Editing a minibinder against the hydrogenase maturation factor HypA

The target is the bacterial hydrogenase maturation factor HypA: MHEVSIAMGLIKMLEDETKKHGASRVTQVNVRIGELSACVPDSLQFAFEVATEGTVAQGAELNIEVVPAKGRCGGCDIEFHVEDAIFLCPQCNQIVSEIISGRELELTNFEAE

The starting design is a minibinder of 67 residues: QLVQFTVTAEMTITREPGGRLTFDVSARATPVEDEDEEGEETEEEIAERMWEALLAAIPKASEEAQQ

The two are predicted to dock like this:
């Protein structure tokens, strides 16, 4: 499961940064995951909880915000939410190629003590 | 051809009363827009590479913030 690999990399980074700055425990991690990404939030949450056991991140709260998938129809000059990964403009029913959000991955902040 | 993506990262570290550290990170990975993504990679492999690149950028931003 690739979410396990992602969680392990996240924890490694958290441990390294926490140690660099003189803290000993990670308490909170906040991430944003695009709706169109192949990263499943529930799978990552579970993988994180398991992978943190015995580390400085044990018991840390992982908060995942899902970023909605939005497209832009240049012909109608509108932005719309993409449903079921189908990029059809709801106004003109043309297939839209411009994706304005929903593919990004972001670490917004974390806290340690 | 591997999918291309951009990575940005900035960090501000704040020490709160009581010793808690807050790492305000703006570390983001975003695929570059392409008309035709002929994949040698699955979507899962792309996500994993993006996460790896994002996580690798954070230590560099952290070093700048310590200055």
């Amino acid at each position: 499961m690739h979410e396990v690999s992602i969680a392990m990399g996240l924890i490694k980074m958290l441990e390294d940064e926490t140690k660099k700055h003189g803290a000993s425990r990670v308490t909170q991690v906040n991430v944003r995951i695009g709706e169109l990404s192949a990263c499943v939030p529930d799978s990552l949450q579970f993988a994180f909880e398991v992978a943190t056991e015995g580390t400085v991140a044990q018991g840390a709260e992982l908060n995942i915000e899902v970023v909605p998938a939005k497209g832009r129809c240049g012909g109608c000059d509108i932005e719309f939410h993409v449903e079921d990964a189908i990029f059809l403009c709801p106004q003109c029913n043309q297939i839209v190629s411009e994706i304005i959000s929903g593919r990004e991955l972001e670490l917004t902040n974390f806290e340690a003590e | 051809q591997l999918v291309q993506f951009t990575v940005t990262a900035e960090m501000t570290i704040t020490r709160e009363p009581g010793g808690r550290l807050t790492f305000d990170v703006s570390a983001r990975a975003t695929p570059v827009e392409d008309e035709d993504e002929e994949g040698e990679e699955t979507e899962e492999e792309i996500a994993e590479r993006m996460w790896e690149a994002l996580l690798a950028a954070i230590p560099k931003a952290s070093e700048e913030a310590q200055q």

Nothing here is measured in a lab: every structure is modelled, and every outcome is a computed judgement of the interface.

What would you expect if Glu33Asp, Glu48Arg and Trp51Tyr were applied to the starting binder? Expect much weaker binding, so the start remains the incumbent, the best design so far. Its Trp51 rests against the target's Ile6, Val31, Ile33 and Leu105, its Glu48 meets target His2, and its Glu33 grazes target Arg103. Tyrosine may be too small and polar for that hydrophobic patch, but the variant cannot be placed reliably, and the charge reversal at 48 could also matter.

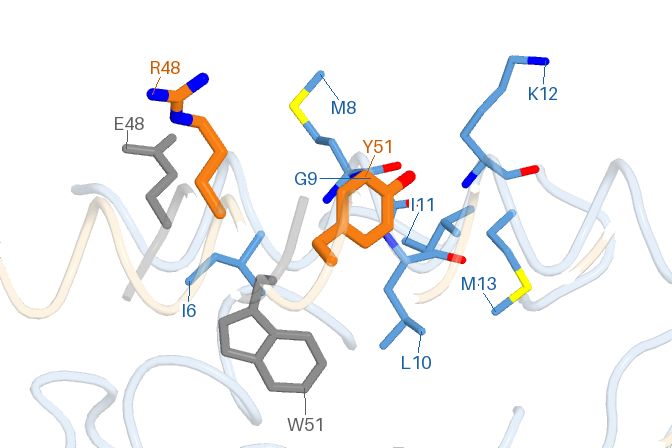
Trp51Tyr and Glu48Arg are laid onto the earlier pose near target Ile6, Gly9 and Leu10, with old side chains gray, new ones orange and target residues blue. Throughout, dashed lines are the polar contacts of just the one model drawn; the text follows the consensus of the predictions, so the two can differ.

Is the pair Phe23Trp and Leu55Tyr neutral as far as binding goes? No, it is predicted to be detrimental, and it is dropped. Binder Trp23 keeps the old ring's contacts with target His21 and Phe110 and adds Glu17, Thr18 and Ala112. Binder Tyr55 hydrogen-bonds to the target backbone but leaves Met13, while binder Val25 loses target Leu107. The larger rings may disturb the surrounding fit despite their new contacts.

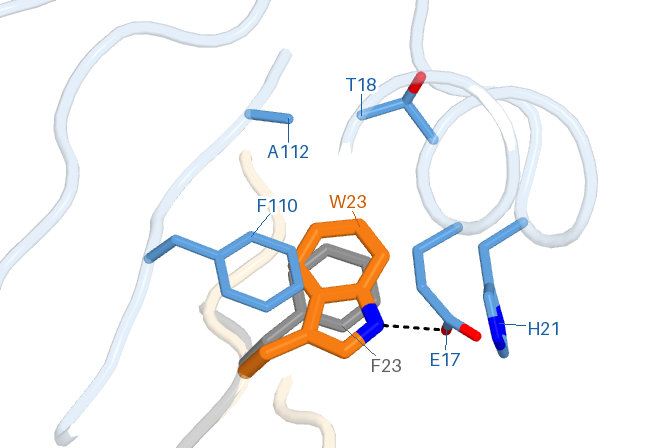
Phe23Trp is shown with target Glu17, Thr18, His21, Phe110 and Ala112.

Can you tell whether Val25Ala with Ser26Arg improves or worsens binding? It improves predicted binding, and this variant becomes the incumbent. Binder Ala25 gives up valine's packing against target Leu107 and Phe110 but keeps its backbone hydrogen bond to Thr108. Binder Arg26 adds another to Thr108, which serine only skimmed. The binder's Trp51 also gains target Cys39, and its Pro59 replaces Leu55 against target Met13. Closer backbone pairing may explain the gain, though neither edit is tested alone.

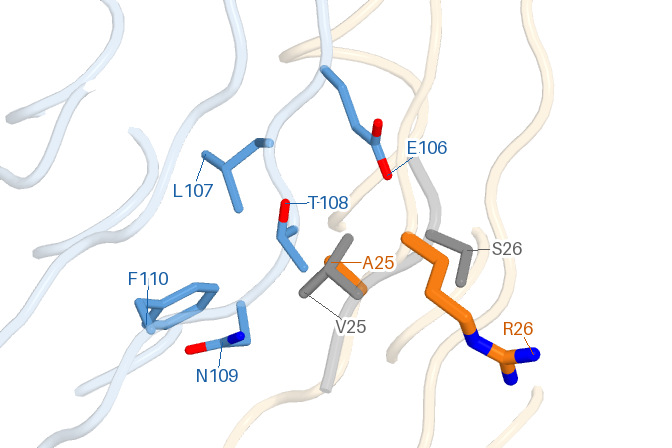
Val25Ala and Ser26Arg are shown beside target Glu106 through Phe110.

What is your best estimate for Leu21Ile, Asp24Asn and Ala47Thr: do they strengthen, weaken or preserve binding? They preserve it, by this estimate, and the incumbent stays. Binder Ile21 holds target His21 and Ala112 as leucine did, and position 24 remains peripheral. Binder Thr47 reaches further than alanine, meeting target His2, Ala38 and Cys39 and hydrogen-bonding to the Ala38 backbone, without evident net benefit.

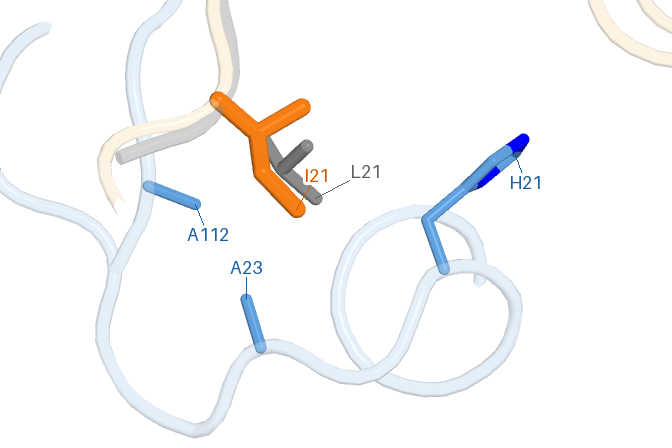
Leu21Ile is shown with target His21, Ala23 and Ala112.

What would you expect from Leu21Val with Leu55Pro? Expect weaker binding, so neither is kept. The shorter Val21 retains its backbone bond to target Ala112 but no longer reaches His21. Binder Pro55 trades target Leu10 for Met13. Proline lacks the amide hydrogen that a helix relies on, and a distorted helix could explain why binder Glu44 and Pro59 also lose contacts.

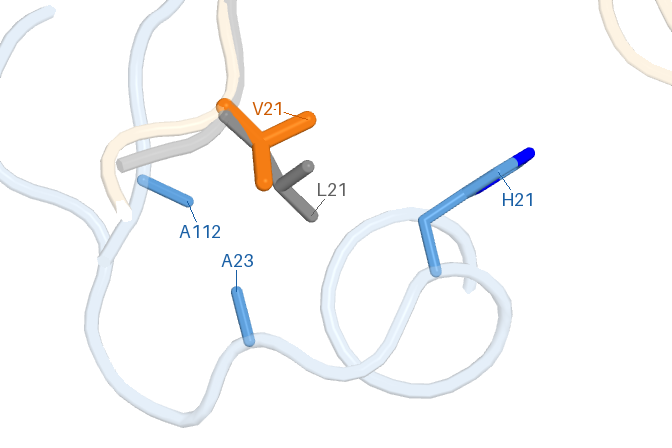
Leu21Val is shown with target His21, Ala23 and Ala112.

Are Leu54Glu, Ser62Asp and Gln66Phe neutral together? No, they are predicted to be very harmful and are discarded. In the incumbent, Leu54 lies against target Leu105 and Glu106, Ser62 hydrogen-bonds to target Glu17, and Gln66 leans on target His21. No dependable arrangement emerges for the variant. Repulsion is a plausible cause, since both new carboxylates replace residues that touch a target glutamate.

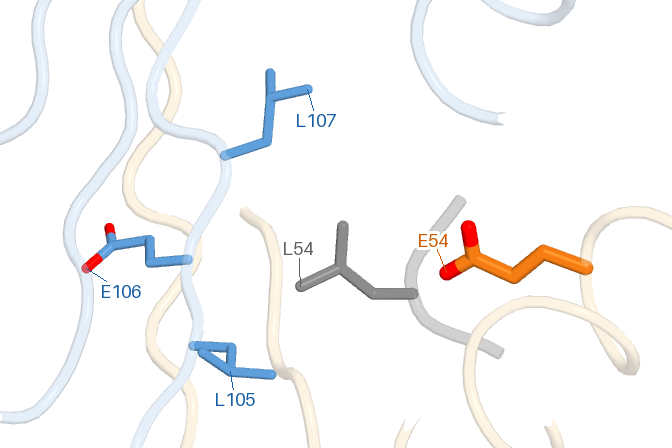
Leu54Glu is laid onto the earlier pose beside target Leu105, Glu106 and Leu107.

Do Gln4Pro, Asp24Asn and Ala47Thr improve or worsen binding? Neither; the prediction looks neutral, and the incumbent stands. Binder position 4 has no lasting contact with either side chain, and Asn24 only brushes target Thr108 and Asn109, as aspartate did. Binder Thr47 again bonds to the backbone of target Ala38 and touches Cys39.

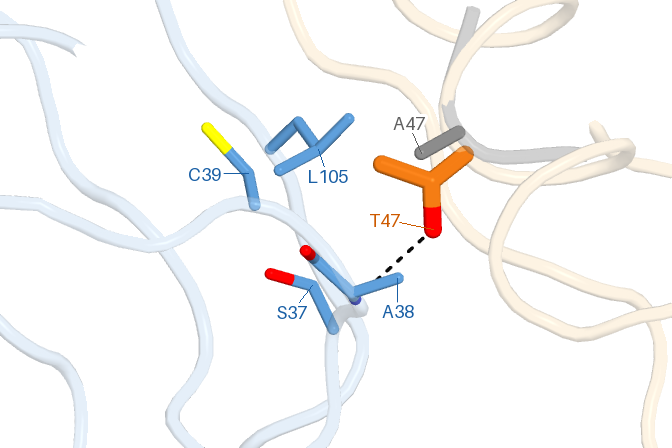
Ala47Thr is shown with target Ser37, Ala38, Cys39 and Leu105.

Would you estimate that Glu33Val with Ala47Thr strengthens, weakens or preserves binding? It preserves computed binding and is not adopted. Binder Val33 loses glutamate's faint contact with target Arg103. Binder Thr47 settles against target Ala38 and Cys39, while binder Trp51 loses touch with that cysteine, so small gains and losses may cancel.

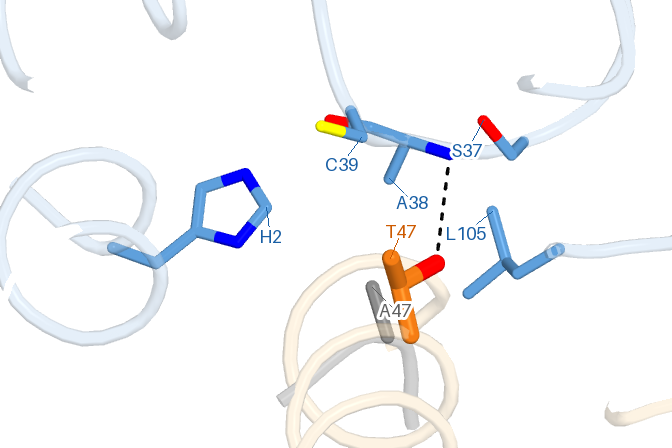
Ala47Thr is shown with target His2, Ser37, Ala38, Cys39 and Leu105.

What would you expect if Leu21Ile, Glu33Ile and Ala47Thr were applied? Expect roughly unchanged binding, with the same incumbent. Binder Ile21 reproduces leucine's contacts, and Ile33 stays at the fringe of target Arg103. Binder Thr47 makes its hydrogen bond to target Ala38, and binder Trp51 again parts from target Cys39.

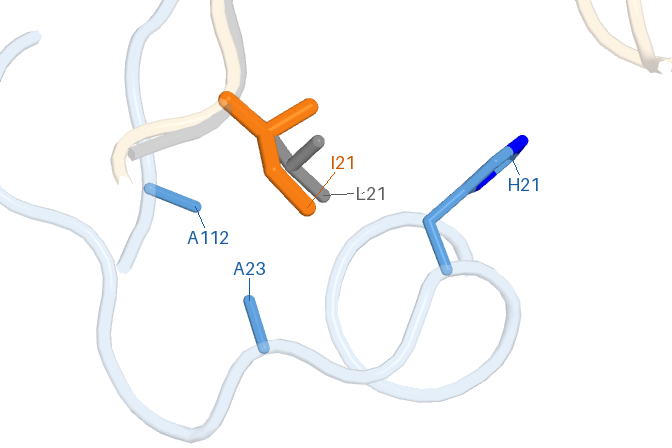
Leu21Ile appears beside target His21, Ala23 and Ala112.

Is the combination of Phe5Leu, Leu21Ile and Ala47Thr neutral? No, it is predicted to be beneficial, and all three edits enter the incumbent. Binder Ile21 keeps the old contacts, Thr47 nestles against target Met1, Ala38 and Cys39 with its usual hydrogen bond, and binder Thr30 gains target Glu104. Earlier steps containing both Leu21Ile and Ala47Thr were neutral, which points toward Phe5Leu, although those steps carried other edits too. Position 5 has no stable target contact before or after, so any effect is presumably indirect.

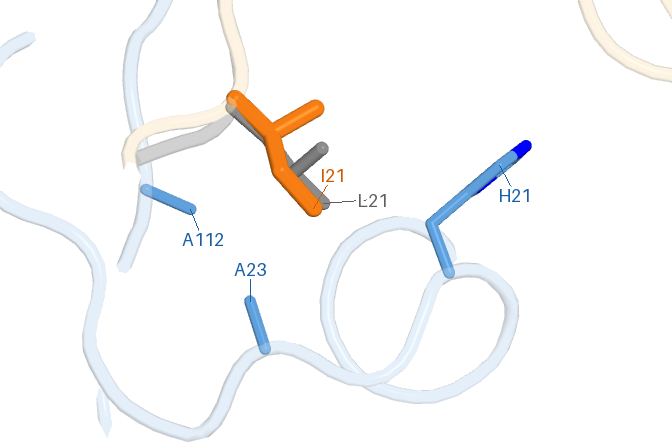
Leu21Ile is drawn with target His21, Ala23 and Ala112.

Can you tell whether Ala27Leu, Met50Leu and Glu63Leu improve or worsen binding? They worsen it greatly in the prediction and are set aside. Binder Leu27 adds packing against target Leu107, but its neighbour Arg26 loses the backbone bond to target Thr108. Binder Leu50 scarcely reaches target Leu105, where methionine sat, and Leu63 drops a faint contact with target Lys20. Bulk at 27 may strain the strand pairing, and branched leucine may lack the reach needed at 50.

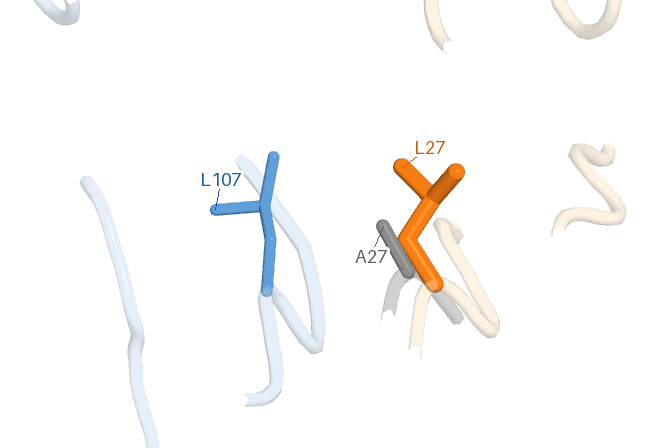
Ala27Leu is shown with target Leu107.

What is your estimate for Arg15Tyr with Ala29Asp: stronger, weaker or preserved binding? Far weaker, by this estimate, so the incumbent holds. Its Arg15 hydrogen-bonds to the backbone of target His21, and its Ala29 pairs with the backbone of target Leu105. Aspartate is a poor strand former and would put charge beside a hydrophobic residue, while tyrosine may not replace arginine's bond. Both ideas are tentative, because the variant's placement is uncertain.

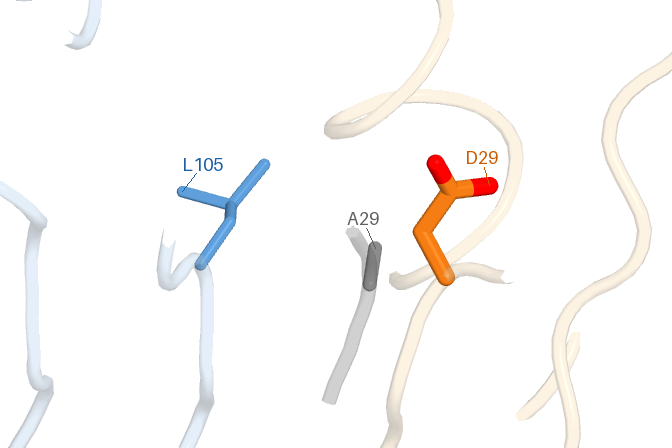
Ala29Asp is shown with target Leu105.

What would you expect from Thr6Asp with Asp24Asn? Expect about the same binding, and neither is carried forward. Binder position 6 makes no steady contact either way, and position 24 just grazes target Thr108 and Asn109. Charge probably matters little at such loosely involved sites.

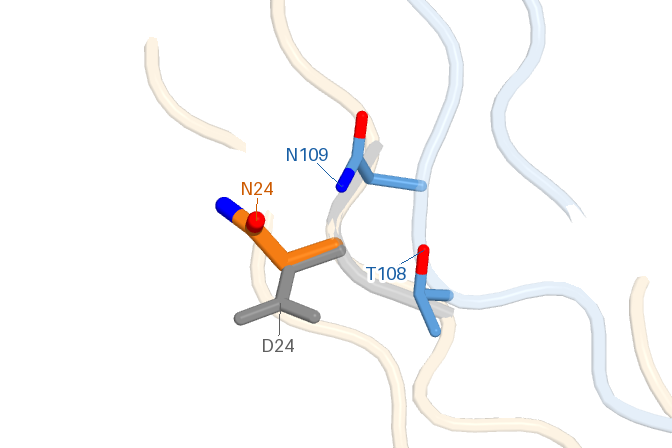
Asp24Asn is shown with target Thr108 and Asn109.

Is Asp24Ser with Glu44Gln a neutral change? No, predicted binding falls sharply, and the pair is rejected. Binder Ser24 is as peripheral as aspartate was. The incumbent's Glu44 rests on target Met1 and hydrogen-bonds to its backbone, whereas Gln44 merely skims target His2 and Ala38. Binder Leu54 also loses target Glu106. A carboxylate may suit the target's positively charged amino terminus, though this step does not isolate it.

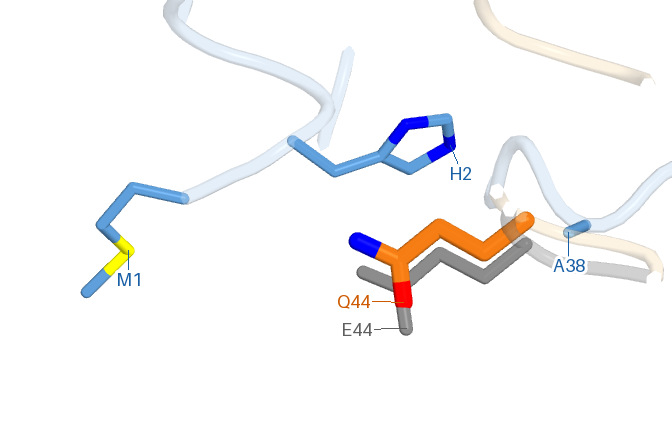
Glu44Gln is shown with target Met1, His2 and Ala38.

Does Thr30Val with Pro59Ala improve or worsen binding? Neither, as modelled, and the incumbent remains. Binder Val30, similar in shape to threonine, keeps target Glu104 and adds Arg103. Binder Ala59 lets go of target Met13, but binder Leu55 picks it up, which may compensate. Binder Gln66 also stops resting against target His21.

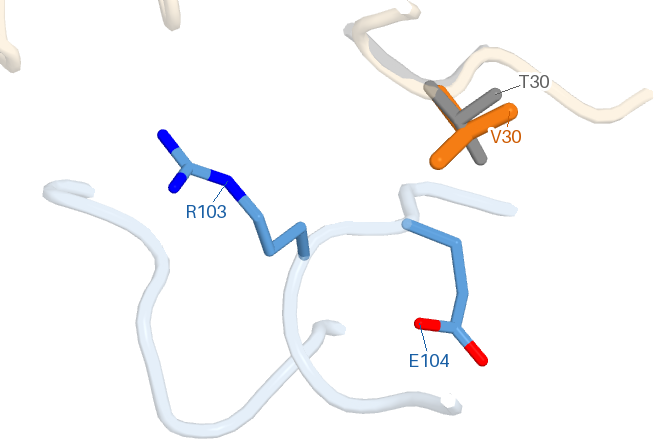
Thr30Val is shown with target Arg103 and Glu104.

Would you estimate that Ala25Phe, Pro31Gly and Leu54Phe strengthen, weaken or preserve binding? They weaken it severely, by this estimate, and are dropped. Binder Phe25 spreads over target Leu107 through Phe110, Gly31 abandons target Arg103, and Phe54 shifts from target Leu105 and Glu106 to Leu107. Meanwhile the binder's Arg26 and Ala27 lose their backbone bonds to the target. The new rings may crowd the same spot and pry the strands apart.

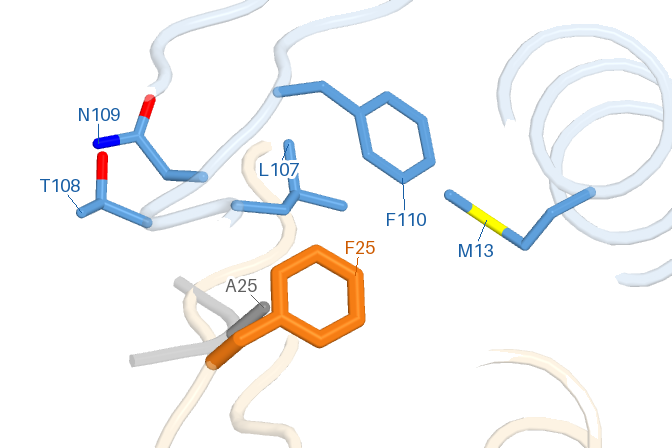
Ala25Phe is shown with target Met13 and Leu107 through Phe110.

What would you expect if Asp24Asn, Glu33Ile and Glu40Asp were applied? Expect little change in binding, so none is kept. In the present incumbent, Glu33 forms a salt bridge with target Arg103, which isoleucine replaces with packing. The bridge from binder Arg28 to target Glu106 also goes, while binder Arg26 gains a backbone bond to target Leu107, perhaps offsetting the losses. Binder positions 24 and 40 remain largely uninvolved.

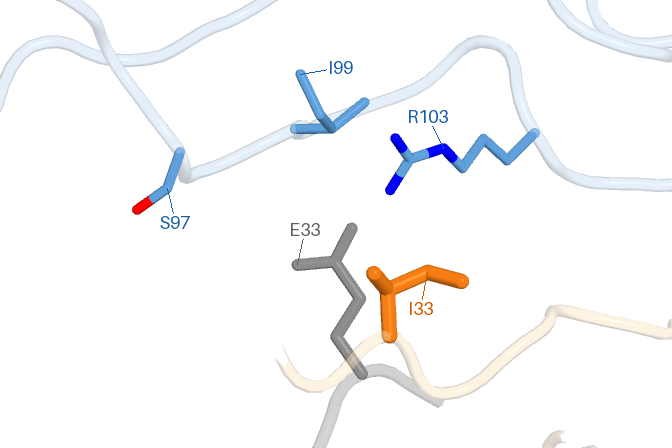
Glu33Ile is shown with target Ser97, Ile99 and Arg103.

Is Glu40Asp with Gln66Val neutral for binding? Yes, it is predicted to be neutral, and the incumbent stays. Binder position 40 sits in a loop without lasting target contact. Binder Val66 gives up glutamine's hydrogen bond and packing with target His21, while binder Leu55 gains target Met13. The contact at the helix tip seems dispensable.

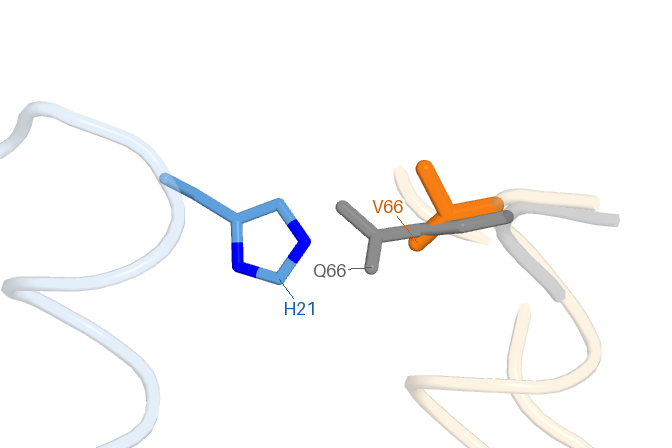
Gln66Val is shown with target His21.

Can you tell whether Thr47Asp, Ile58Val and Gln66Val improve or worsen binding? Neither; computed binding is about level, and they are not adopted. Binder Asp47 exchanges threonine's hydrogen bond to target Ala38 for bonds to His2 and Ser37. The shorter Val58 keeps target Met13 but loses Leu107, and Val66 again loosens from target His21. The new polar bonds may balance the lost packing.

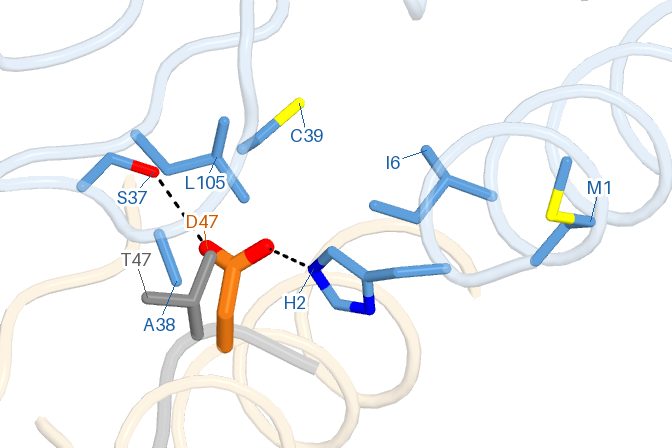
Thr47Asp is shown with target Met1, His2, Ser37, Ala38 and Cys39.

The best design overall carries Phe5Leu, Leu21Ile, Val25Ala, Ser26Arg and Ala47Thr. Its interface is confidently modelled, and it is predicted to bind far better than the start.

Its sequence is: QLVQLTVTAEMTITREPGGRITFDARARATPVEDEDEEGEETEEEITERMWEALLAAIPKASEEAQQ

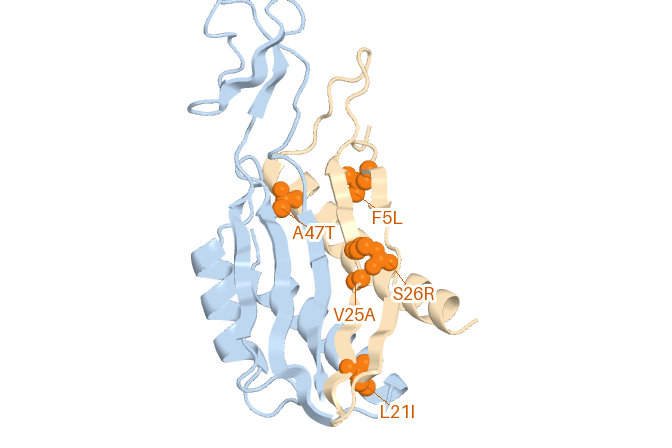
The whole final complex is shown with the target pale blue, the binder pale orange and the side chains that differ from the start as orange spheres.

Against this target, the predictions favor a binder whose residues 21 to 29 pair backbone to backbone with target Leu105 through Ala112. The preferred design has isoleucine at 21 and phenylalanine at 23 against target His21, arginine at 26, and small alanines at 25, 27 and 29. Variants with more bulk at 23, 25 or 27 fare worse even as those side chains gain contacts, though each carries other edits.

They also favor a helix with a hydrophobic face: Trp51 in the patch around target Ile6, Ile33 and Leu105, Met50 and Leu54 over target Leu105, and Leu55 and Ile58 along the target's helix from Gly9 to Met13. Polar residues flank this face, with Glu44 at target Met1, a small hydrogen-bonding residue at 47 near target Ala38, and Ser62 at target Glu17.

Binder positions 30, 33, 40 and 59 appear tolerant, as do asparagine at 24 and valine at 66. Judging from edits made in groups, the predictions argue against acidic residues at 29, 54 or 62, proline at 55, a smaller ring at 51, loss of the charge at 44, and side chains that crowd the paired strands.